Target, a BrnT family toxin from Treponema: MPKGELIIDGRFEWWSEKNEANIINHGYSFKEIEAVFDDPYFYEMYDRKHSDESQTRYFGLGCIADKFLALQVSFTEKERIHLITARDATPKEREKYYERLRKIYHKM

Starting nanobody, numbered sequentially along the chain: QVQLVESGGGLVQPGGSLRLSCAASGFTVSRADMAWFRQAPGKEREGVSWLMSRGRPGTYVDSVKDRFTISRHNANNTVYLQMNMLKPEDTAIYYCAALLPRYYGEPEEDEVYWGQGTQVTVSS

Predicted starting complex, target first:
Amino acid sequence: MPKGELIIDGRFEWWSEKNEANIINHGYSFKEIEAVFDDPYFYEMYDRKHSDESQTRYFGLGCIADKFLALQVSFTEKERIHLITARDATPKEREKYYERLRKIYHKM
Amino acid sequence: QVQLVESGGGLVQPGGSLRLSCAASGFTVSRADMAWFRQAPGKEREGVSWLMSRGRPGTYVDSVKDRFTISRHNANNTVYLQMNMLKPEDTAIYYCAALLPRYYGEPEEDEVYWGQGTQVTVSS
């Protein structure tokens, strides 16, 4: 299998080799970061660099553990959320996350 | 071009109900952050309800909680505000607002899009 086994976990899926690489490179399993998609303020952005007509790829910024853990995730979505990478958000990405909240909630 | 068109406003008695619609074009409402704001005479525009992307539950300002419900219908690209148990203090122009998704790594877009508004008048 070029990417190992396809793992399905409810509304999520991933290739097993991608999950193993993500643990090595970033210190997160995809299972442990699934909760980031339950962040009511999850900030989804288009990944123009890796998107094409057949597949749209996204980056997301979100928090788990009551905002103590801010993550950047890369994914596609059709019937399930297909996880590609997950890592700590950078300081600039954290700033983008909070700036978006200010725009929609405080632009009054 | 992005466009938001509100409808469903009108005159209603206290205790009545109205359903506001916000028909969107030029973007997909399911991927955007959507909101309703209102502006009463002589007051600043205030947020009423917010529906963030990905189908998370709506949030509300305290004064409308349990009376108003925000929802979206992806098939017709429309956001709704169901307003129940209306009070005279709900009288305002109601505006639909959208913050569109951005491309990752690009400069900040400074664009919240607004509709033209729909009048809601609650009086006996």

The site spanned target strands bearing Glu44, Tyr46, Tyr58 and Glu77, a loop around Pro40, and a helix bearing Arg100, Lys103 and Ile104. The binder's CDR1 and CDR2 reached the strands and helix, CDR2 also met the loop, and CDR3 paired its backbone with target Tyr46. All structures and binding effects here are predictions, as none of these binders was made or assayed.

The first variant, D33A in CDR1, ranked worse than the starting design. Binder Asp33 had formed a salt bridge with target Arg100, which alanine cannot do, and no reliable binding mode emerged. The charge pair may have helped position the binder in this particular sequence.

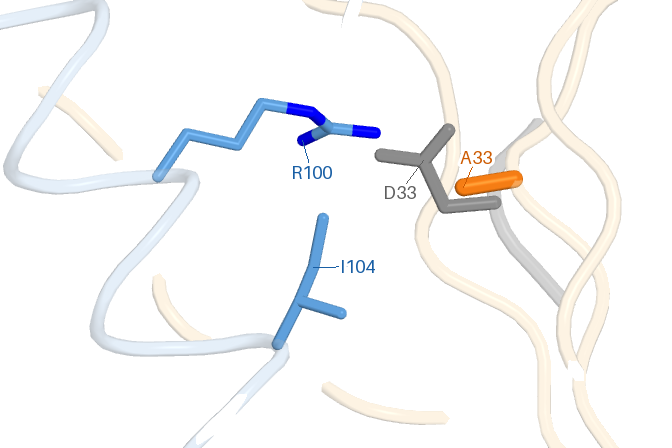
D33A near target Arg100 and Ile104, with the old side chain in gray, the new one in orange and target residues in blue. Each close-up shows one of several predicted models, with close polar atoms joined by dashes; a bond that most other predictions lack is treated as absent in the text.

Together, R102W and E106W in CDR3 were predicted to diminish binding. Binder Arg102 had hydrogen-bonded backbone to backbone with target Tyr46, while Glu106 paired with target Arg48. The variant could not be placed with confidence; either the added bulk or the lost charge pair could have been responsible.

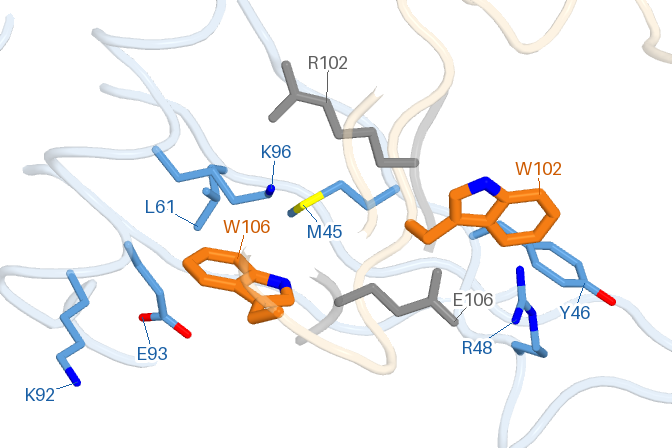
R102W and E106W with target Met45, Tyr46, Arg48 and Glu93.

Y104R, also in CDR3, ranked worse. Binder Tyr104 had rested against target Met45, Phe59 and Glu93, with hydrogen bonds to Glu93 and the Tyr46 backbone. The resulting complex was uncertain, suggesting that a flexible cation could not replace a ring offering both a broad hydrophobic face and a hydroxyl.

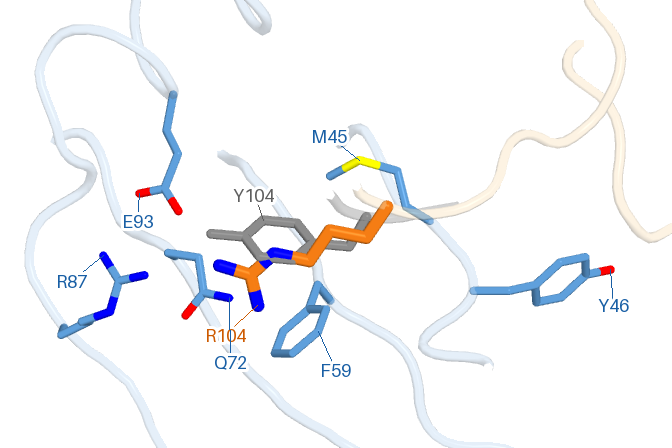
Y104R among target Met45, Phe59, Gln72 and Glu93.

In CDR2, R54G was predicted to diminish binding. Binder Arg54 had lain against target Phe42 and formed salt bridges with Glu44 and Glu77. Glycine offered this acidic patch no side chain, which may explain why no dependable pose was found.

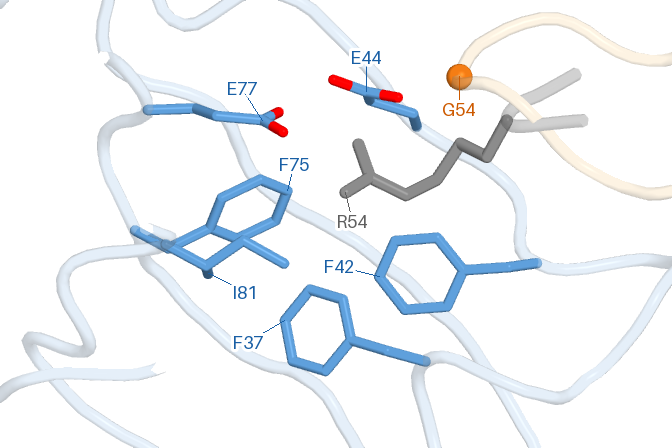
R54G beside target Phe42, Glu44 and Glu77.

The variant with R31E and Y104M ranked worse. In CDR1, Arg31 had paired with target Glu44 and Glu77 and hydrogen-bonded to Tyr58, so glutamate risked charge repulsion. Methionine at binder position 104 lacked tyrosine's ring and hydroxyl. The pose was unresolved, and the two effects could not be separated.

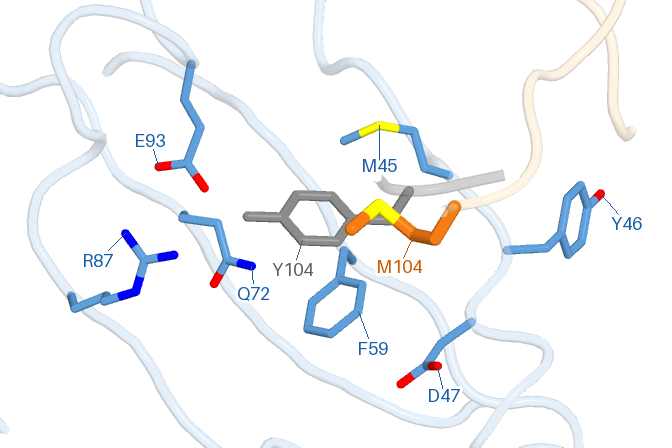
Y104M near target Met45, Phe59 and Glu93.

Combining A35D, R54L and Y104N also gave a worse rank. Binder Ala35 in CDR1 had touched target Ile104, an unlikely partner for a carboxylate. Leucine could not reproduce the salt bridges of binder Arg54, nor asparagine the broad face of Tyr104. Any of these could have contributed to the unreliable placement.

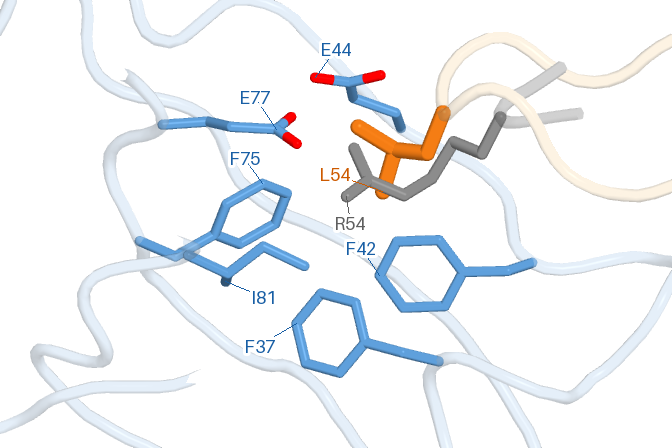
R54L near target Phe42, Glu44 and Glu77.

R102G was predicted to boost binding and became the running best. Binder Gly102 kept the backbone pairing with target Tyr46 and added a backbone hydrogen bond to Tyr43. Elsewhere, binder Leu99 gained a backbone bond to target Arg100, and Trp50 moved from target Ile104 and Tyr105 to Met108. Position 102 had been binding through its main chain, so dropping the side chain may have let CDR3 settle more closely.

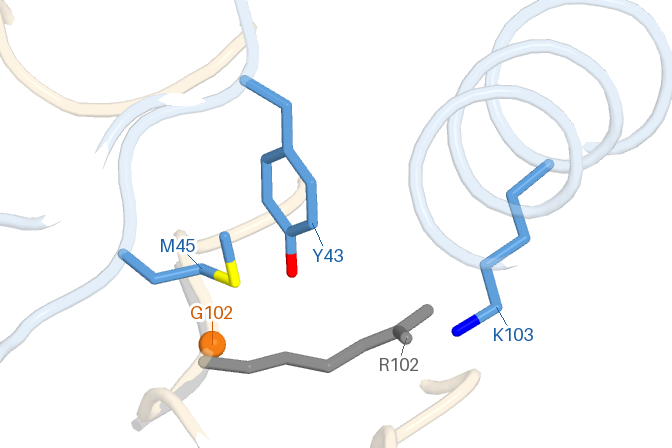
R102G with target Tyr43, Met45 and Lys103.

With R54G, A97K and E109Q, the rank was about level, and the running best was retained. Binder Gly54 only grazed target Glu44, and Gln109 lost the backbone bond that Glu109 had made to target Lys103. The pose shifted, and binder Lys97, at the base of CDR3, lay against target Ile104 and hydrogen-bonded to the backbone of Lys103, Ile104 and His106. These gains may have offset the losses, so the need for Arg54 appeared to depend on context.

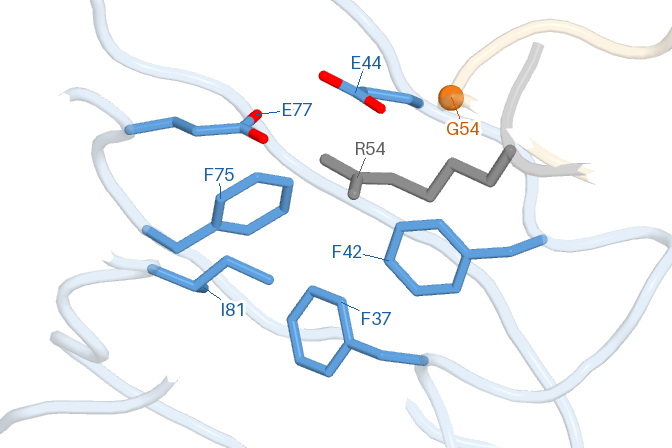
R54G with target Phe42, Glu44 and Glu77.

W50M, Y104V and E106R together ranked far worse. They removed the CDR2 indole that had contacted target Met108, shortened binder Tyr104 to a small branched residue, and put a positive charge where Glu106 had paired with target Arg48. No credible pose remained, and the cost could not be assigned to any one change.

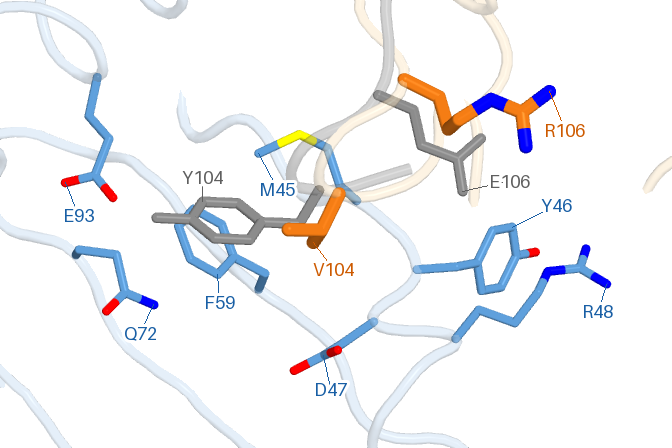
Y104V and E106R near target Met45, Arg48 and Phe59.

The combination of D33A, G55Y and Y103F ranked better and was carried forward. In CDR2, Gly55 had made no lasting contact, whereas Tyr55 nestled against target Phe37, Phe42 and Ile81 and hydrogen-bonded to Glu77. Binder Phe103 kept tyrosine's contacts with target Tyr46 and Arg48, Ala33 gave up the Arg100 salt bridge, and Trp50 returned to target Ile104 and Tyr105. Since D33A alone had ranked worse, filling the hydrophobic patch was a plausible source of the gain, although this variant did not isolate it.

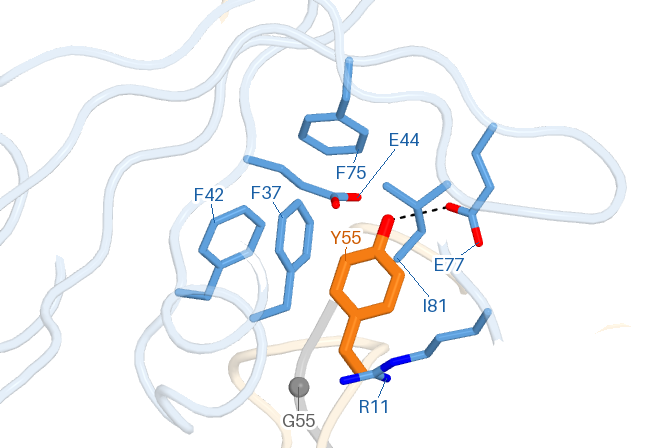
G55Y among target Phe37, Phe42, Glu77 and Ile81, with the old binder laid onto the new pose.

Y55K was predicted to diminish binding sharply. Binder Lys55 kept none of tyrosine's contacts and formed no steady pairing even with target Glu77, while Trp50 drifted back to target Met108. This single change supported the inference that the patch rewarded a ring more than a complementary charge.

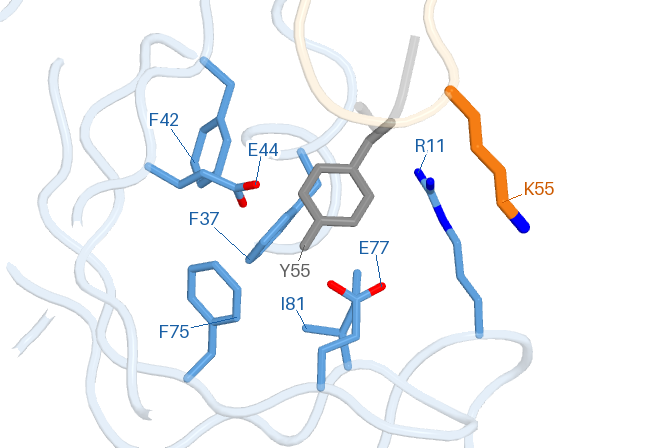
Y55K beside target Phe37, Phe42, Glu77 and Ile81.

The variant carrying R54G, Y55W and L100V ranked far worse. It removed the salt bridge from binder Arg54 to target Glu77 and replaced Tyr55 with a larger ring lacking the hydroxyl. It also altered CDR3 Leu100, whose backbone had bonded to target Arg100. The complex was too uncertain to show whether tryptophan itself was at fault.

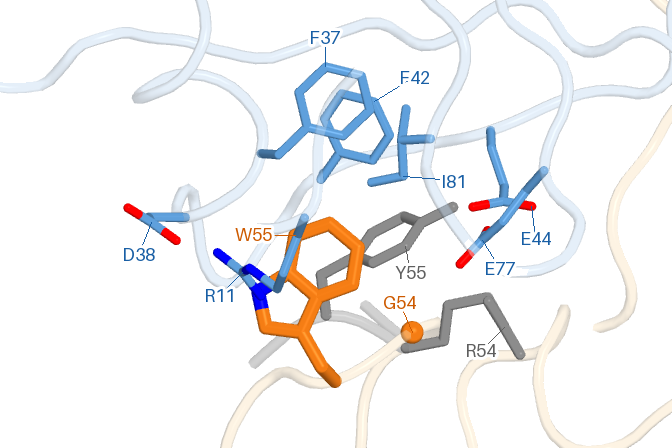
Y55W and R54G near target Phe37, Phe42, Glu44 and Glu77.

L99W in CDR3 left the rank essentially unchanged and was not kept. Like leucine, binder Trp99 touched target Ile104 and made a backbone bond to Arg100, but it no longer lay against Arg100 or Lys103. The helix face seemed to tolerate the larger residue without rewarding it.

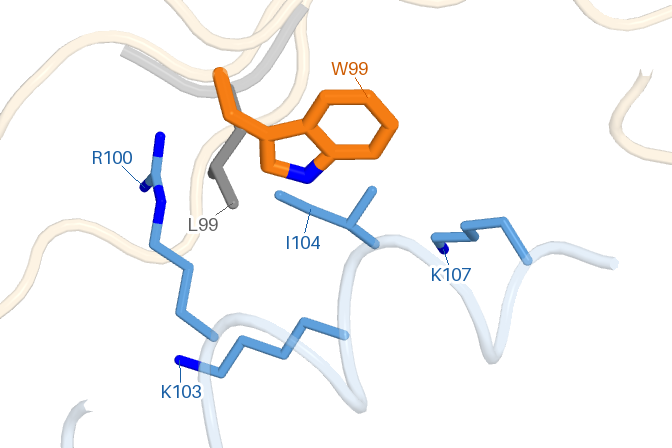
L99W against target Arg100, Lys103 and Ile104.

S53G with V112T ranked far worse. In CDR2, Gly53 lost serine's contact with target Pro40. In CDR3, Val112 had rested on target Lys103 and Met108, whereas the more polar threonine only brushed Lys107 and Met108. Binder Ala35 and Trp50 also lost their hold on target Ile104, so these small changes may have loosened the fit at both loop and helix.

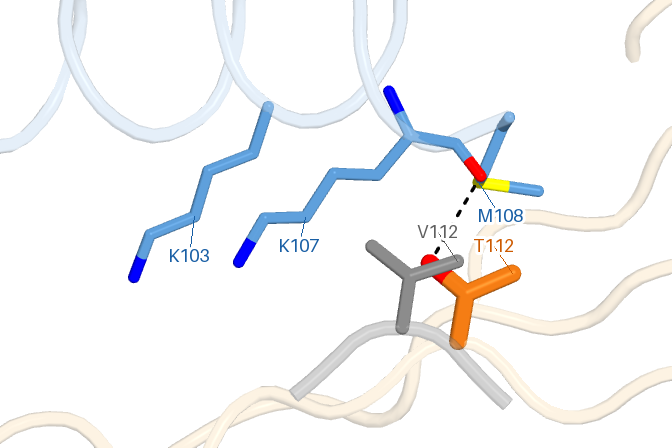
V112T near target Lys103, Lys107 and Met108.

R31G, Y55P and E109L were together predicted to diminish binding greatly. Glycine erased the contacts of binder Arg31 with target Glu44, Tyr58 and Glu77, and proline removed the Tyr55 ring while constraining the CDR2 backbone. Binder Glu109 had made only a glancing contact with target Lys103, so the other two changes were likelier causes of the ill-defined pose.

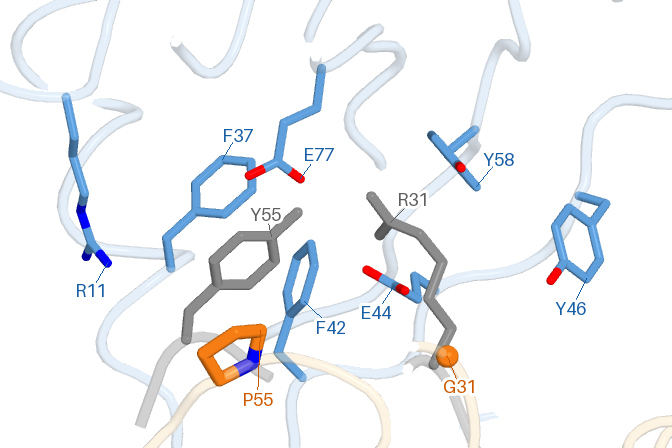
Y55P and R31G near target Phe42, Glu44, Tyr58 and Glu77, with the variant laid onto the earlier design's pose.

Within CDR1, R31S and A35N ranked far worse. Binder Ser31 lost arginine's salt bridges and Tyr58 contact, merely skimming target Tyr46. Asn35 did not retain alanine's contact with target Ile104, and binder Trp50 lost Ile104 and Tyr105. Serine was perhaps too short for its site and asparagine too polar for its own, but neither was tested alone.

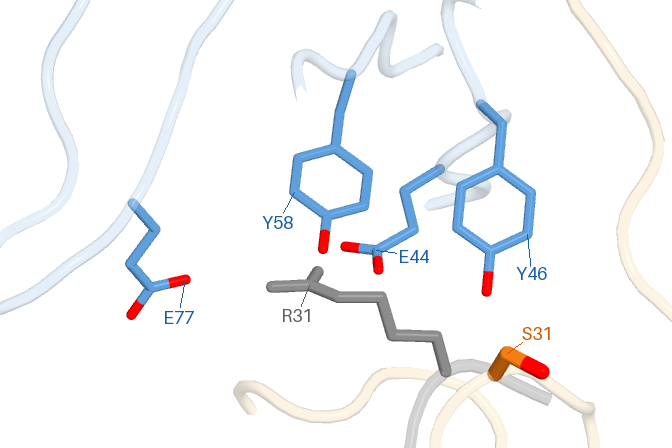
R31S with target Glu44, Tyr46, Tyr58 and Glu77.

R54K ranked about the same, leaving the running best in place. Binder Lys54 preserved the salt bridge with target Glu77, suggesting that either long cationic side chain could serve here.

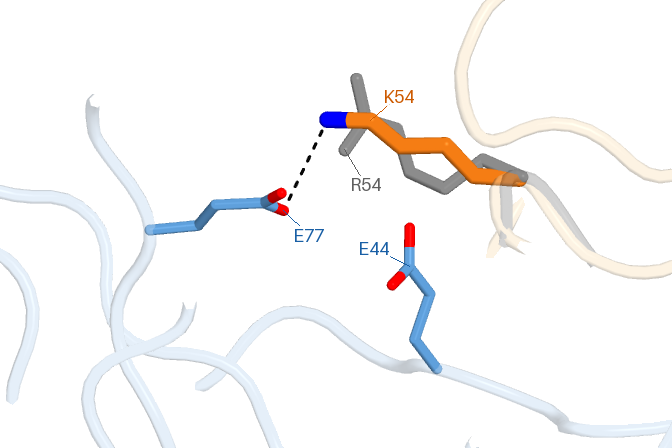
R54K facing target Glu44 and Glu77.

The pair R56S and E106D was predicted to diminish binding. In CDR2, Arg56 had formed a salt bridge with target Asp38; serine lost it, but stayed against Pro40 and bonded to the Asp39 backbone. Binder Asp106 made a backbone bond to target Lys96 instead of pairing with Arg48, perhaps because it was shorter than glutamate. CDR3 also lost hydrogen bonds to target Tyr43 and Gln72. Either change could have accounted for the decline.

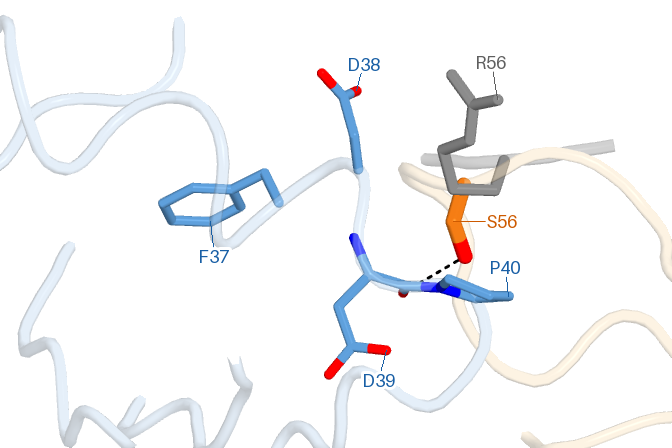
R56S beside target Asp38, Asp39 and Pro40.

R31H with R56Y ranked far better and became the running best. Binder His31 lay against target Tyr46 and Tyr58, giving up the salt bridges to Glu44 and Glu77. Tyr56 kept the contact with target Pro40 but lost those with Asp38, and binder Ser53 moved from Pro40 to Phe42. Neither arginine's charge was therefore essential. Rings may have suited these tyrosine and proline surfaces better, though the contacts did not fully explain so large a gain, and neither change could be credited alone.

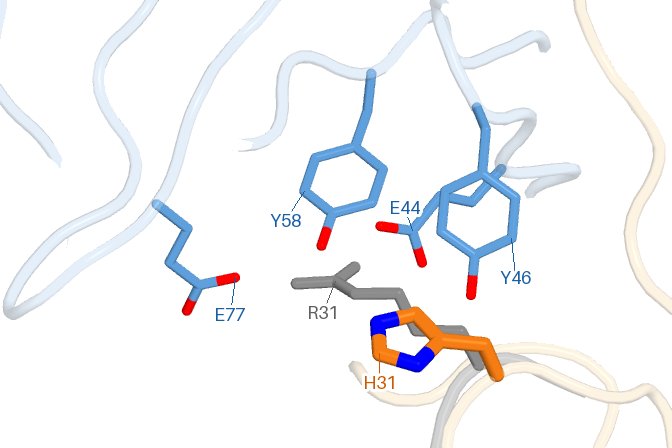
R31H among target Glu44, Tyr46, Tyr58 and Glu77.

This variant was the best overall. It carried R31H, D33A, G55Y, R56Y, R102G and Y103F, had a confidently predicted interface, and ranked far better than the start.

Final sequence: QVQLVESGGGLVQPGGSLRLSCAASGFTVSHAAMAWFRQAPGKEREGVSWLMSRYYPGTYVDSVKDRFTISRHNANNTVYLQMNMLKPEDTAIYYCAALLPGFYGEPEEDEVYWGQGTQVTVSS

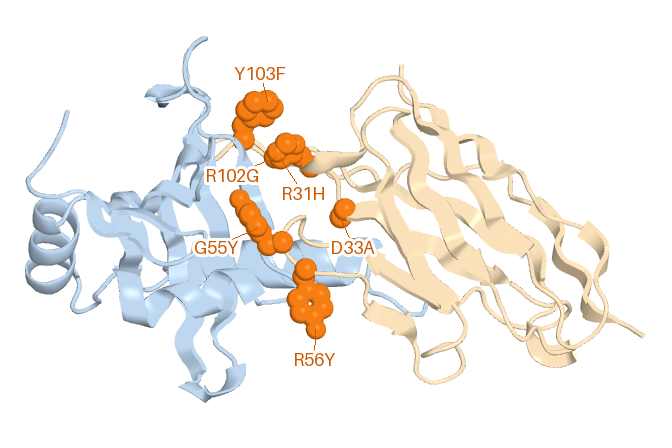
The final complex, with the target in pale blue, the binder in pale orange and side chains that differ from the start as orange spheres.

The predictions favored a binder built around aromatic contacts. Tyrosine at position 55 filled the patch of target Phe37, Phe42 and Ile81 while bonding to Glu77, and tyrosine at 104 covered target Met45 and Phe59 while bonding to Gln72, Arg87 and Glu93. Rings at binder positions 31 and 56, favored as a pair, met target Tyr46 and Tyr58, and Pro40, respectively. Glycine suited binder position 102, where the backbone paired with target Tyr46. Binder Ala35, Trp50 and Leu99 held the helix around target Ile104.

Useful charges appeared to be a cation at binder position 54 facing target Glu77 and a glutamate at 106 reaching target Arg48. The predictions argued most directly against lysine at binder position 55 and arginine at 104. On the weaker evidence of combined changes, they also disfavored other replacements of those tyrosines, polar residues at 35, very small or acidic residues at 31, and replacement of Glu106.